# Tuning a minibinder against a DUF2007 protein

The target is a DUF2007 domain-containing protein from Flavobacteriales: MSQFVTLHKFYNPVEAEMFKGRLISENIHAIILDQNTNYTIGTTFVDGLRLQIKEEDYKKAKEILENYLDNEE

The starting design is an 80-residue minibinder: LDEMERRVKERIMGDADYSPESKRMLLRMFRLFVDFLRKALKRGMSESDMEEYEYYAGILISYARRVRREDAAERRRRAQ

Modelled complex:
């Protein structure tokens, strides 16, 4: 049984979607959860967007995430 | 692909309308797009890969246009 775990929290929805696409290109199933689903209350931006992947893909997804974050210049 | 990557990065960095934060974010997201494209080209692009390419390119272009407009407007307000 595969369970989803949170890999990373994003505060930019476009960045979250782009990273999700990068994981999908590696055949990693990813979903994005908004902690205040469908509500646009002021607290939504503080809580962020959780990118979730299957537990079995965590190691590979984490490597991709770290490479992405380390290339910020 | 490498030449396109260089040209786009230079265009983003040289555009005075983007804030430094917007430039940083755009470059990060553009890297994700390039990495996706590089991977897809190596394995041979399928029809679904081409659909994903168009979708993500569209998202990135729309975001870039929006933040460029917003950053320029903010700069103008601050200059008053």
């Amino acid at each position: 049984m595969s369970q989803f775990v949170t890999l990373h929290k994003f505060y930019n929805p476009v960045e979250a979607e782009m990273f999700k696409g990068r994981l999908i290109s590696e055949n990693i199933h990813a979903i994005i959860l908004d902690q205040n689903t469908n509500y646009t209350i002021g607290t939504t931006f503080v809580d962020g967007l959780r990118l979730q992947i299957k537990e079995e893909d965590y190691k590979k997804a984490k490597e991709i995430l770290e490479n992405y974050l380390d290339n910020e210049e | 692909l490498d030449e396109m990557e260089r040209r786009v990065k230079e265009r983003i960095m040289g555009d005075a309308d983007y804030s430094p934060e917007s430039k940083r974010m755009l470059l990060r997201m553009f890297r994700l797009f390039v990495d996706f494209l590089r991977k897809a080209l190596k394995r041979g692009m399928s029809e679904s890969d081409m659909e994903e390419y168009e979708y993500y390119a569209g998202i990135l272009i729309s975001y870039a246009r929006r933040v460029r407009r917003e950053d320029a407007a903010e700069r103008r307000r601050r200059a008053q």

The site centres on the target helix running from Val14 to Glu26, with loop residue Asn12 at one end and Tyr68, from another helix, alongside. It mixes nonpolar side chains (Val14, Met18, Phe19) with charged ones (Glu15, Glu17, Arg22, Glu26). The binder faces it with helices 2 and 3.

All structures and outcomes here come from a predictive model rather than experiment, and real binding may differ. Each variant is built on and compared with the incumbent, the best design so far. Replacements are always in the binder.

## 1. R24E/L32K

R24E/L32K is predicted to be deleterious. In the starting design, binder Arg24 rests against target Glu72, while Leu32 nestles among the target's Met18, Phe19, Arg22 and Tyr68. The variant cannot be placed reliably on the target. Burying a lysine and bringing two acids together are both plausible costs, so the starting design stays.

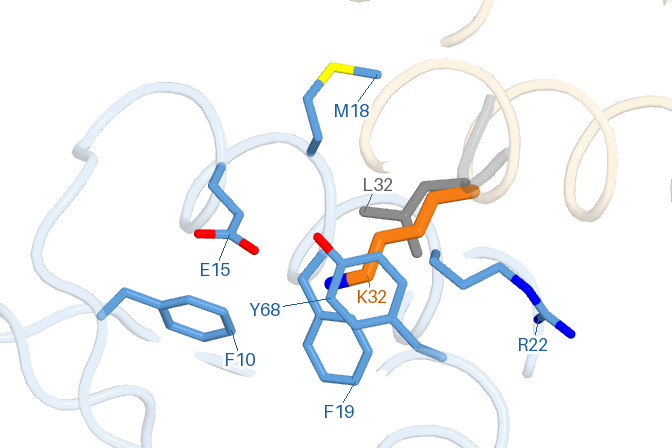
L32K, overlaid on the incumbent's pose near target Met18, Phe19, Arg22 and Tyr68, with the old side chain gray, the new one orange and target residues blue. The close-ups each come from a single predicted structure, whose polar contacts are dashed; the text goes by what most predictions agree on, which may be fewer bonds.

## 2. E52R

E52R is predicted to boost binding and becomes the incumbent. This helix 3 position only grazes target Ile24 with either side chain, so the contacts do not explain the gain. A positive charge may simply suit a target that is acidic overall.

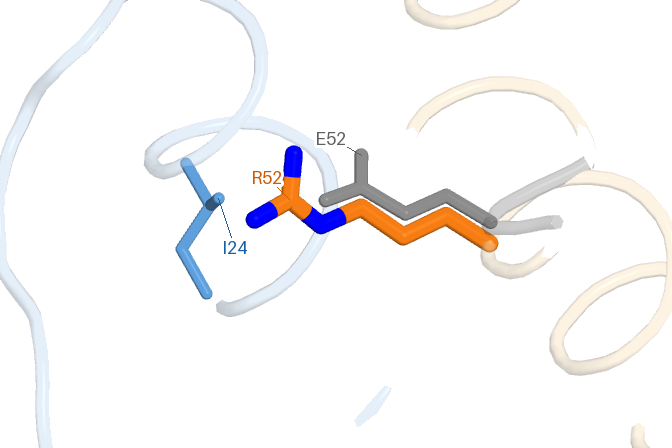
E52R beside target Ile24.

## 3. L32K/Y55V

Combining L32K with Y55V is predicted to diminish binding sharply. Binder Tyr55 lies against target Glu17 and hydrogen-bonds to it, which valine cannot do, and lysine again replaces the leucine in the largely nonpolar pocket. No dependable binding geometry emerges. The repeat casts suspicion on Lys32, although it is never tested alone.

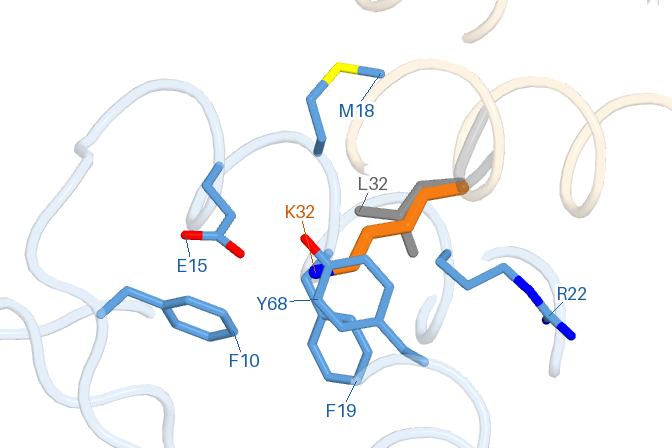
L32K overlaid on the incumbent's pose, among target Met18, Phe19, Arg22 and Tyr68.

## 4. M29L/A40T

M29L/A40T is predicted to be beneficial, and both replacements are carried forward. Leu29 in helix 2 keeps methionine's contacts with target Val14, Glu15 and Met18. Further along, Thr40 reaches target Ser25, where alanine made no lasting contact.

Elsewhere, binder Phe33 now meets Met18, and Arg43 settles against Ser25 and hydrogen-bonds to target Asn27, while Tyr56 leaves Glu17. Helix 2 appears to fit more snugly, but neither replacement can claim the credit alone.

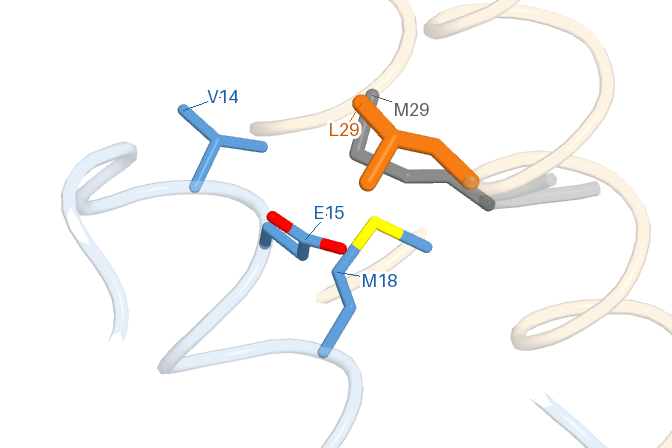
M29L against target Val14, Glu15 and Met18.

## 5. Y56R

For Y56R, the predicted effect is strongly deleterious. Binder Tyr56 covers target Met18 and Gly21 and hydrogen-bonds to the Gly21 backbone. With arginine there, the model finds no convincing complex. A flexible, charged side chain is probably a poor cover for this nonpolar surface.

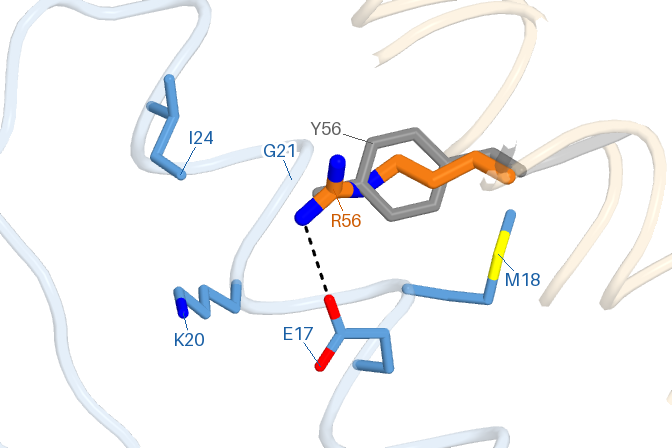
Y56R near target Glu17, Met18, Lys20, Gly21 and Ile24.

## 6. L29K/R52D

L29K/R52D is predicted to diminish binding greatly. In the incumbent, Leu29 touches target Val14, Glu15 and Met18, and Arg52 now leans on target Ile24. The variant's placement is uncertain. Lysine may be hard to accommodate between Val14 and Met18 despite the nearby glutamate, and aspartate reverses the charge favored at position 52.

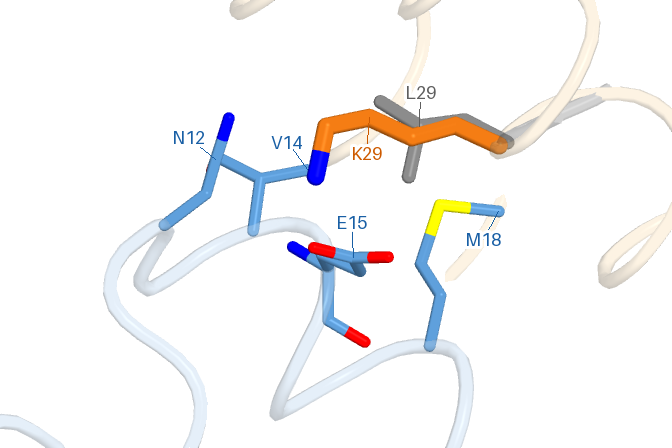
L29K superimposed on the incumbent's pose, near target Val14, Glu15 and Met18.

## 7. F36S/K39N

F36S/K39N is predicted to be neutral, leaving the incumbent in place. Binder Phe36 rests on target Ser25, whereas serine hydrogen-bonds to the Gly21 backbone and touches Arg22. Asn39 exchanges lysine's salt bridge with target Glu26 for a hydrogen bond.

Binder Ile59 gains contact with Glu17, but the salt bridge from binder Asp35 to Arg22 disappears, as do Arg52's contact with Ile24 and Tyr56's hydrogen bond. The gains seem to balance the losses.

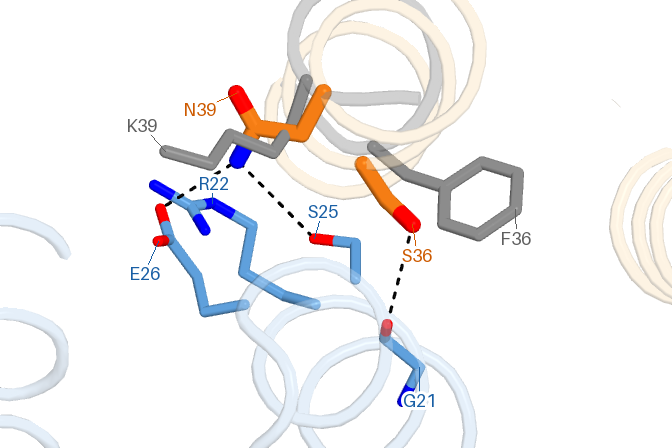
F36S and K39N with target Gly21, Arg22, Ser25 and Glu26.

## 8. D35I/K39G

With D35I/K39G, predicted binding falls steeply. Ile35 still touches target Arg22 but cannot form aspartate's salt bridge, and Gly39 has no side chain to reach Glu26. Binder Met25 also leaves Glu15, and Arg43 loses its side-chain contacts with Ser25 and Asn27. Removing both charge pairs without polar substitutes probably loosens helix 2, and glycine may destabilize the helix itself.

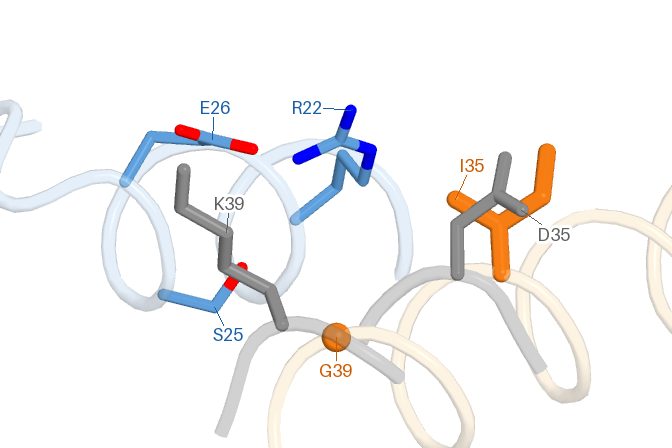
D35I and K39G facing target Arg22, Ser25 and Glu26.

## 9. Y56L

Y56L is predicted to boost binding, giving a new incumbent. Leucine keeps the contact with target Met18 but gives up tyrosine's contact and hydrogen bond with Gly21. Nearby, binder Ile59 comes against target Glu17. Together with Y56R, this suggests that position 56 needs nonpolar character more than a hydrogen bond, and a smaller side chain may let helix 3 settle better.

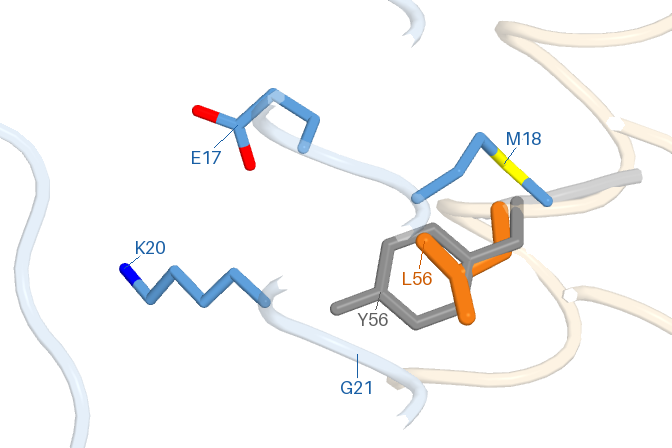
Y56L beside target Glu17, Met18, Lys20 and Gly21.

## 10. Y63V

Y63V is predicted to be highly deleterious. Tyr63, further along binder helix 3, hydrogen-bonds to target Asn12 and lays its ring against Val14. The valine variant has no well-defined position on the target. Valine lacks both the hydroxyl and the reach, and its branched shape suits helices less well, so this end of the interface probably loses its anchor.

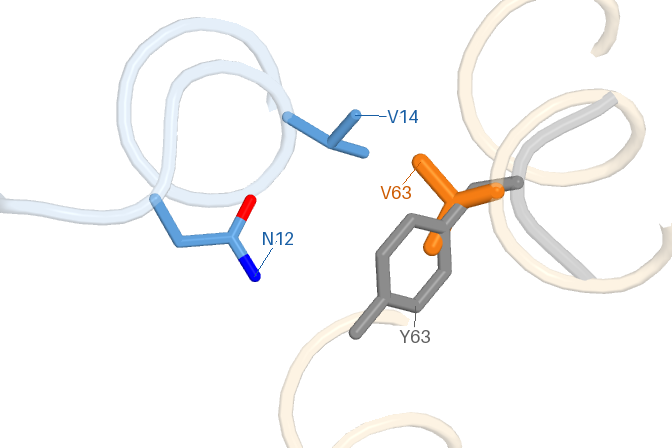
Y63V placed on the incumbent's pose, next to target Asn12 and Val14.

## 11. F36N/K39E

The pair F36N/K39E is predicted to diminish binding substantially. Asn36 trades the contact with target Ser25 for one with Arg22 and a hydrogen bond to the Met18 backbone. Glu39 puts a negative charge beside target Glu26, where lysine formed a salt bridge. Binder Asp35 also separates from Arg22, and Met25 from Glu15. Since a polar residue at position 36 is tolerated in variant 7, charge repulsion is the likelier cause.

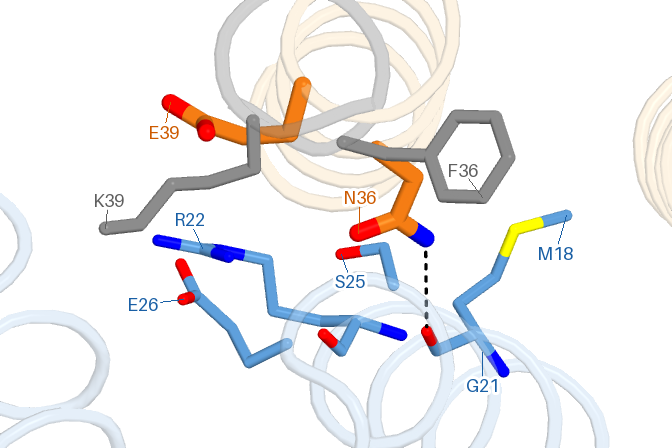
F36N and K39E near target Met18, Arg22, Ser25 and Glu26.

## 12. M25R/R31H

M25R/R31H is predicted to be deleterious. In the incumbent, Met25 touches target Glu15 and Arg31 touches target Asn71. Neither new side chain holds a contact, and binder Leu29 slips off Val14. Arginine might seem a natural partner for Glu15, but no salt bridge forms: complementary charges also need suitable geometry.

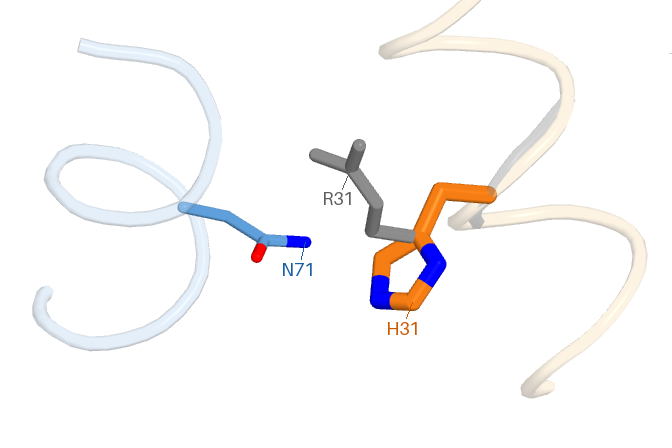
R31H beside target Asn71.

## 13. R43Q/R52E

R43Q/R52E brings a large predicted drop in binding. Binder Arg43 hydrogen-bonds to target Asn27 and the Ser25 backbone, while the shorter glutamine only brushes them. Glu52 merely skims target Gly21 and Ile24. Binder Leu56 gains contact with Gly21, apparently too little to compensate. The result agrees with the preference for arginine at position 52, though the lost hydrogen bonds may contribute too.

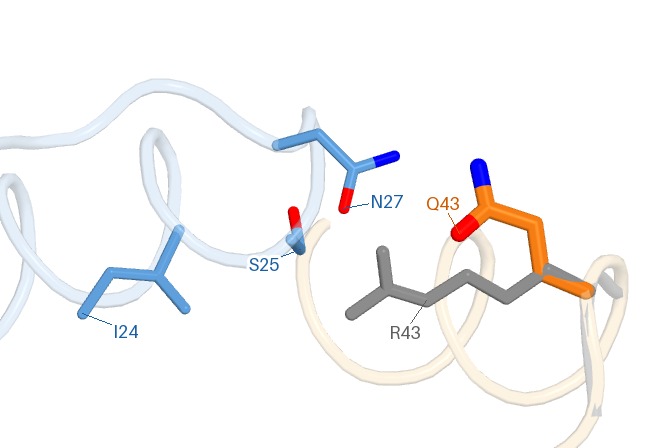
R43Q near target Ile24, Ser25 and Asn27.

## 14. M25L

M25L is predicted to diminish binding severely. Leucine fails to keep methionine's contact with target Glu15, the binder shifts on the target, and Leu29 loses Val14. The same contacts vanish in variant 12, suggesting that methionine's slender, flexible, uncharged side chain helps seat this end of helix 2. A substitution that works well enough at position 29 need not transfer one turn away.

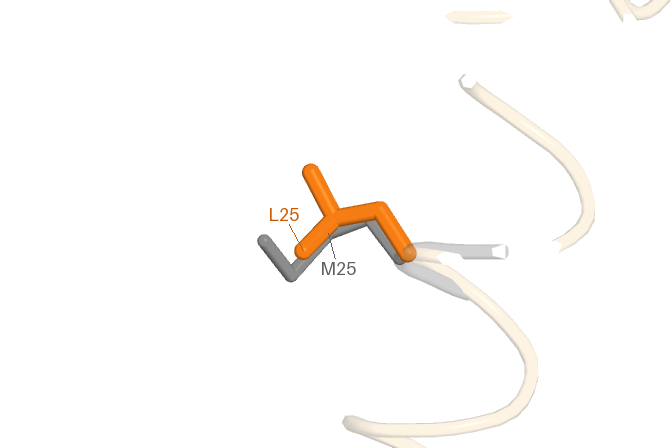
M25L, with the previous binder overlaid on the new pose and no target residue close enough to draw.

## 15. F33E

For F33E, the prediction is strongly deleterious. Binder Phe33 lies against target Met18, and with glutamate the model cannot settle on a complex. An acid would probably have to shed its water here, beside a side chain that offers no charge in return.

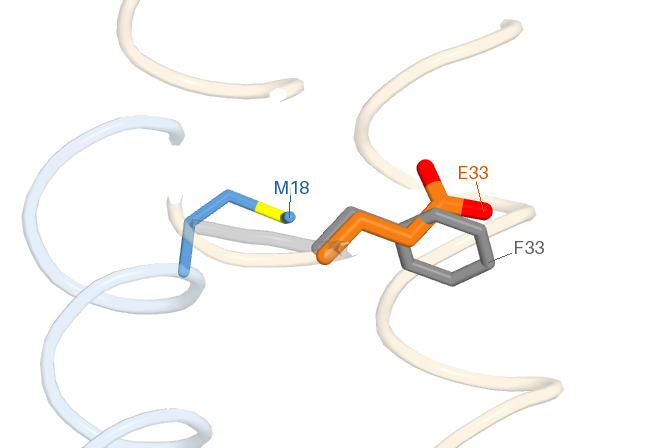
F33E overlaid on the incumbent's pose, beside target Met18.

## 16. F33Y

F33Y is predicted to diminish binding, though less than glutamate does. The ring still meets target Met18, but binder Leu29 loses Val14. The added hydroxyl gains no hydrogen bond to the target and may crowd its surroundings. Both results suggest that position 33 prefers a wholly nonpolar side chain.

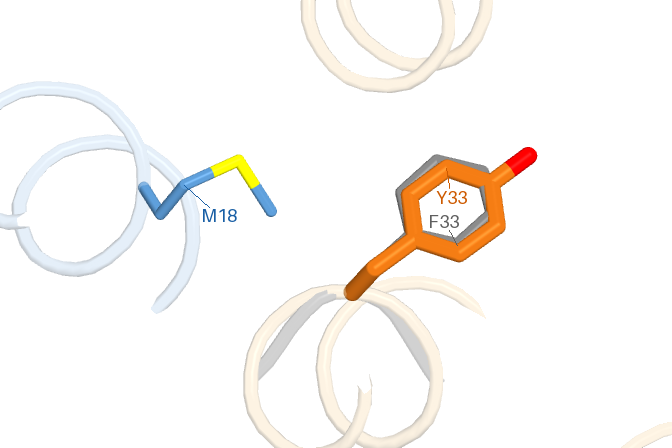
F33Y against target Met18.

## 17. K39A/R52P

K39A/R52P is predicted to be very deleterious. Ala39 loses the salt bridge to target Glu26 and makes only glancing contacts, while Pro52 leaves Ile24. Binder Leu56 gains Gly21, but Asp35 loses its salt bridge to Arg22, and Thr40 and Arg43 no longer press against Ser25. Proline may also distort helix 3, so the loss cannot be assigned to Lys39 alone.

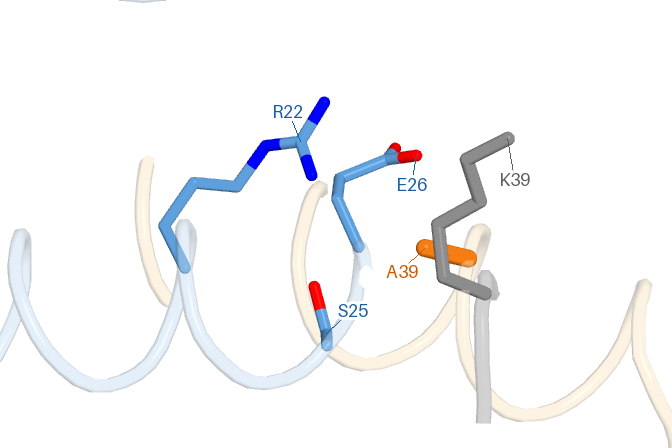
K39A facing target Arg22, Ser25 and Glu26.

## 18. R43A/Y63F

Predicted binding diminishes with R43A/Y63F. Ala43 no longer engages target Ser25 or Asn27. Phe63 keeps the contact with target Val14 but lacks the hydroxyl that bonds to Asn12. The penalty is milder than for Y63V, which suggests that the ring itself does useful work. The cost of the missing hydroxyl cannot be separated from that of losing Arg43.

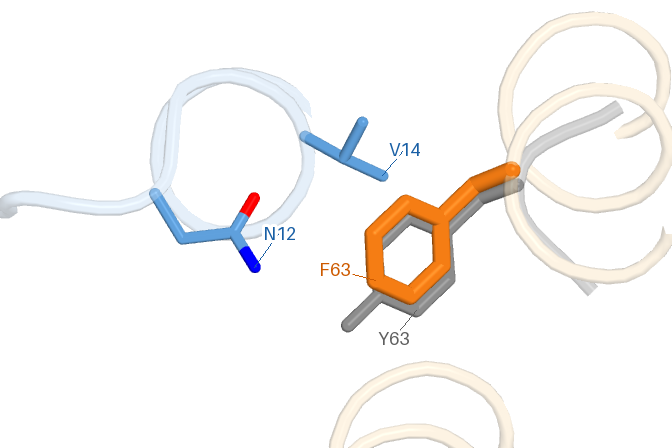
Y63F next to target Asn12 and Val14.

## 19. M13R/F30L

M13R/F30L is predicted to be beneficial and becomes the incumbent. In binder helix 1, Met13 has no lasting target contact, and arginine only grazes target Glu73. Position 30 in helix 2 makes no persistent contact with either side chain. The contacts explain little, although charge attraction or improved packing within the binder could contribute.

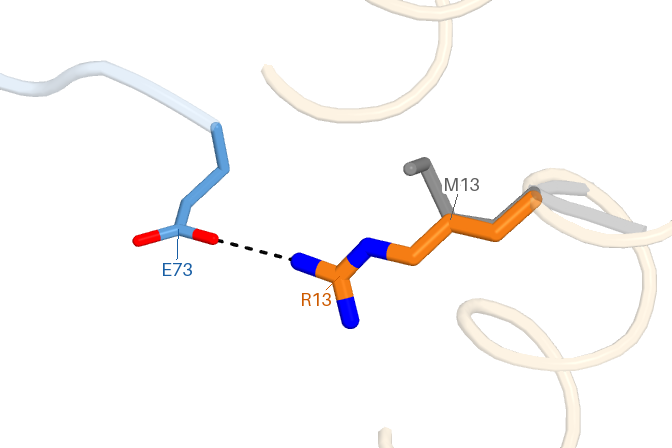
M13R near target Glu73.

## The resulting design

Variant 19 is the best overall, carrying M13R/M29L/F30L/A40T/E52R/Y56L. Its interface is modelled with confidence, and it is predicted to bind far better than the starting design.

Its sequence is: LDEMERRVKERIRGDADYSPESKRMLLRLLRLFVDFLRKTLKRGMSESDMERYEYLAGILISYARRVRREDAAERRRRAQ

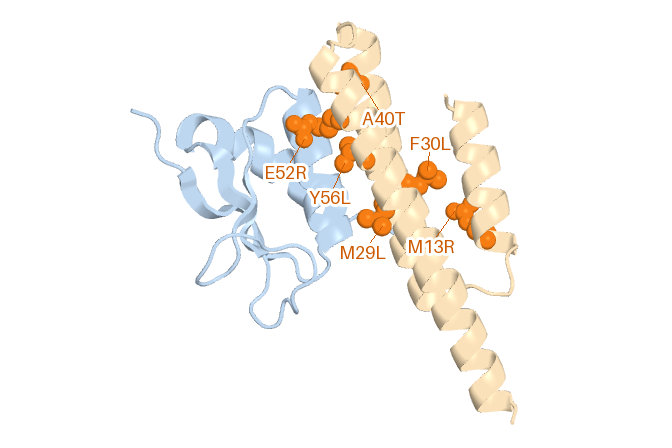
The whole final complex, with the target pale blue, the binder pale orange and side chains that differ from the start as orange spheres.

## What this target wants

The predictions favor a nonpolar core around target Met18 and Val14, supplied by binder Leu29, Leu32, Phe33, Leu56 and Ile59. At position 56 leucine is preferred to tyrosine, whereas position 33 prefers phenylalanine. At the margins, they favor methionine at position 25 against Glu15 and an aromatic ring at position 63 against Val14, with tyrosine also bonding to Asn12.

Around this core, the predictions favor matched polar partners: binder Asp35 for target Arg22, Lys39 for Glu26, and Arg43 for Asn27 and the Ser25 backbone, with Thr40 alongside. This evidence comes from paired replacements, and there is some latitude, since Ser36 with Asn39 is predicted to be neutral. Position 52 prefers arginine to glutamate, even though it ends up close to target Lys20.

The modelled results argue against charges in the core, an acid facing Glu26, stripping away the polar partners, and shortening the side chain at position 63. Even conservative-looking replacements such as M25L and F33Y are predicted to diminish binding.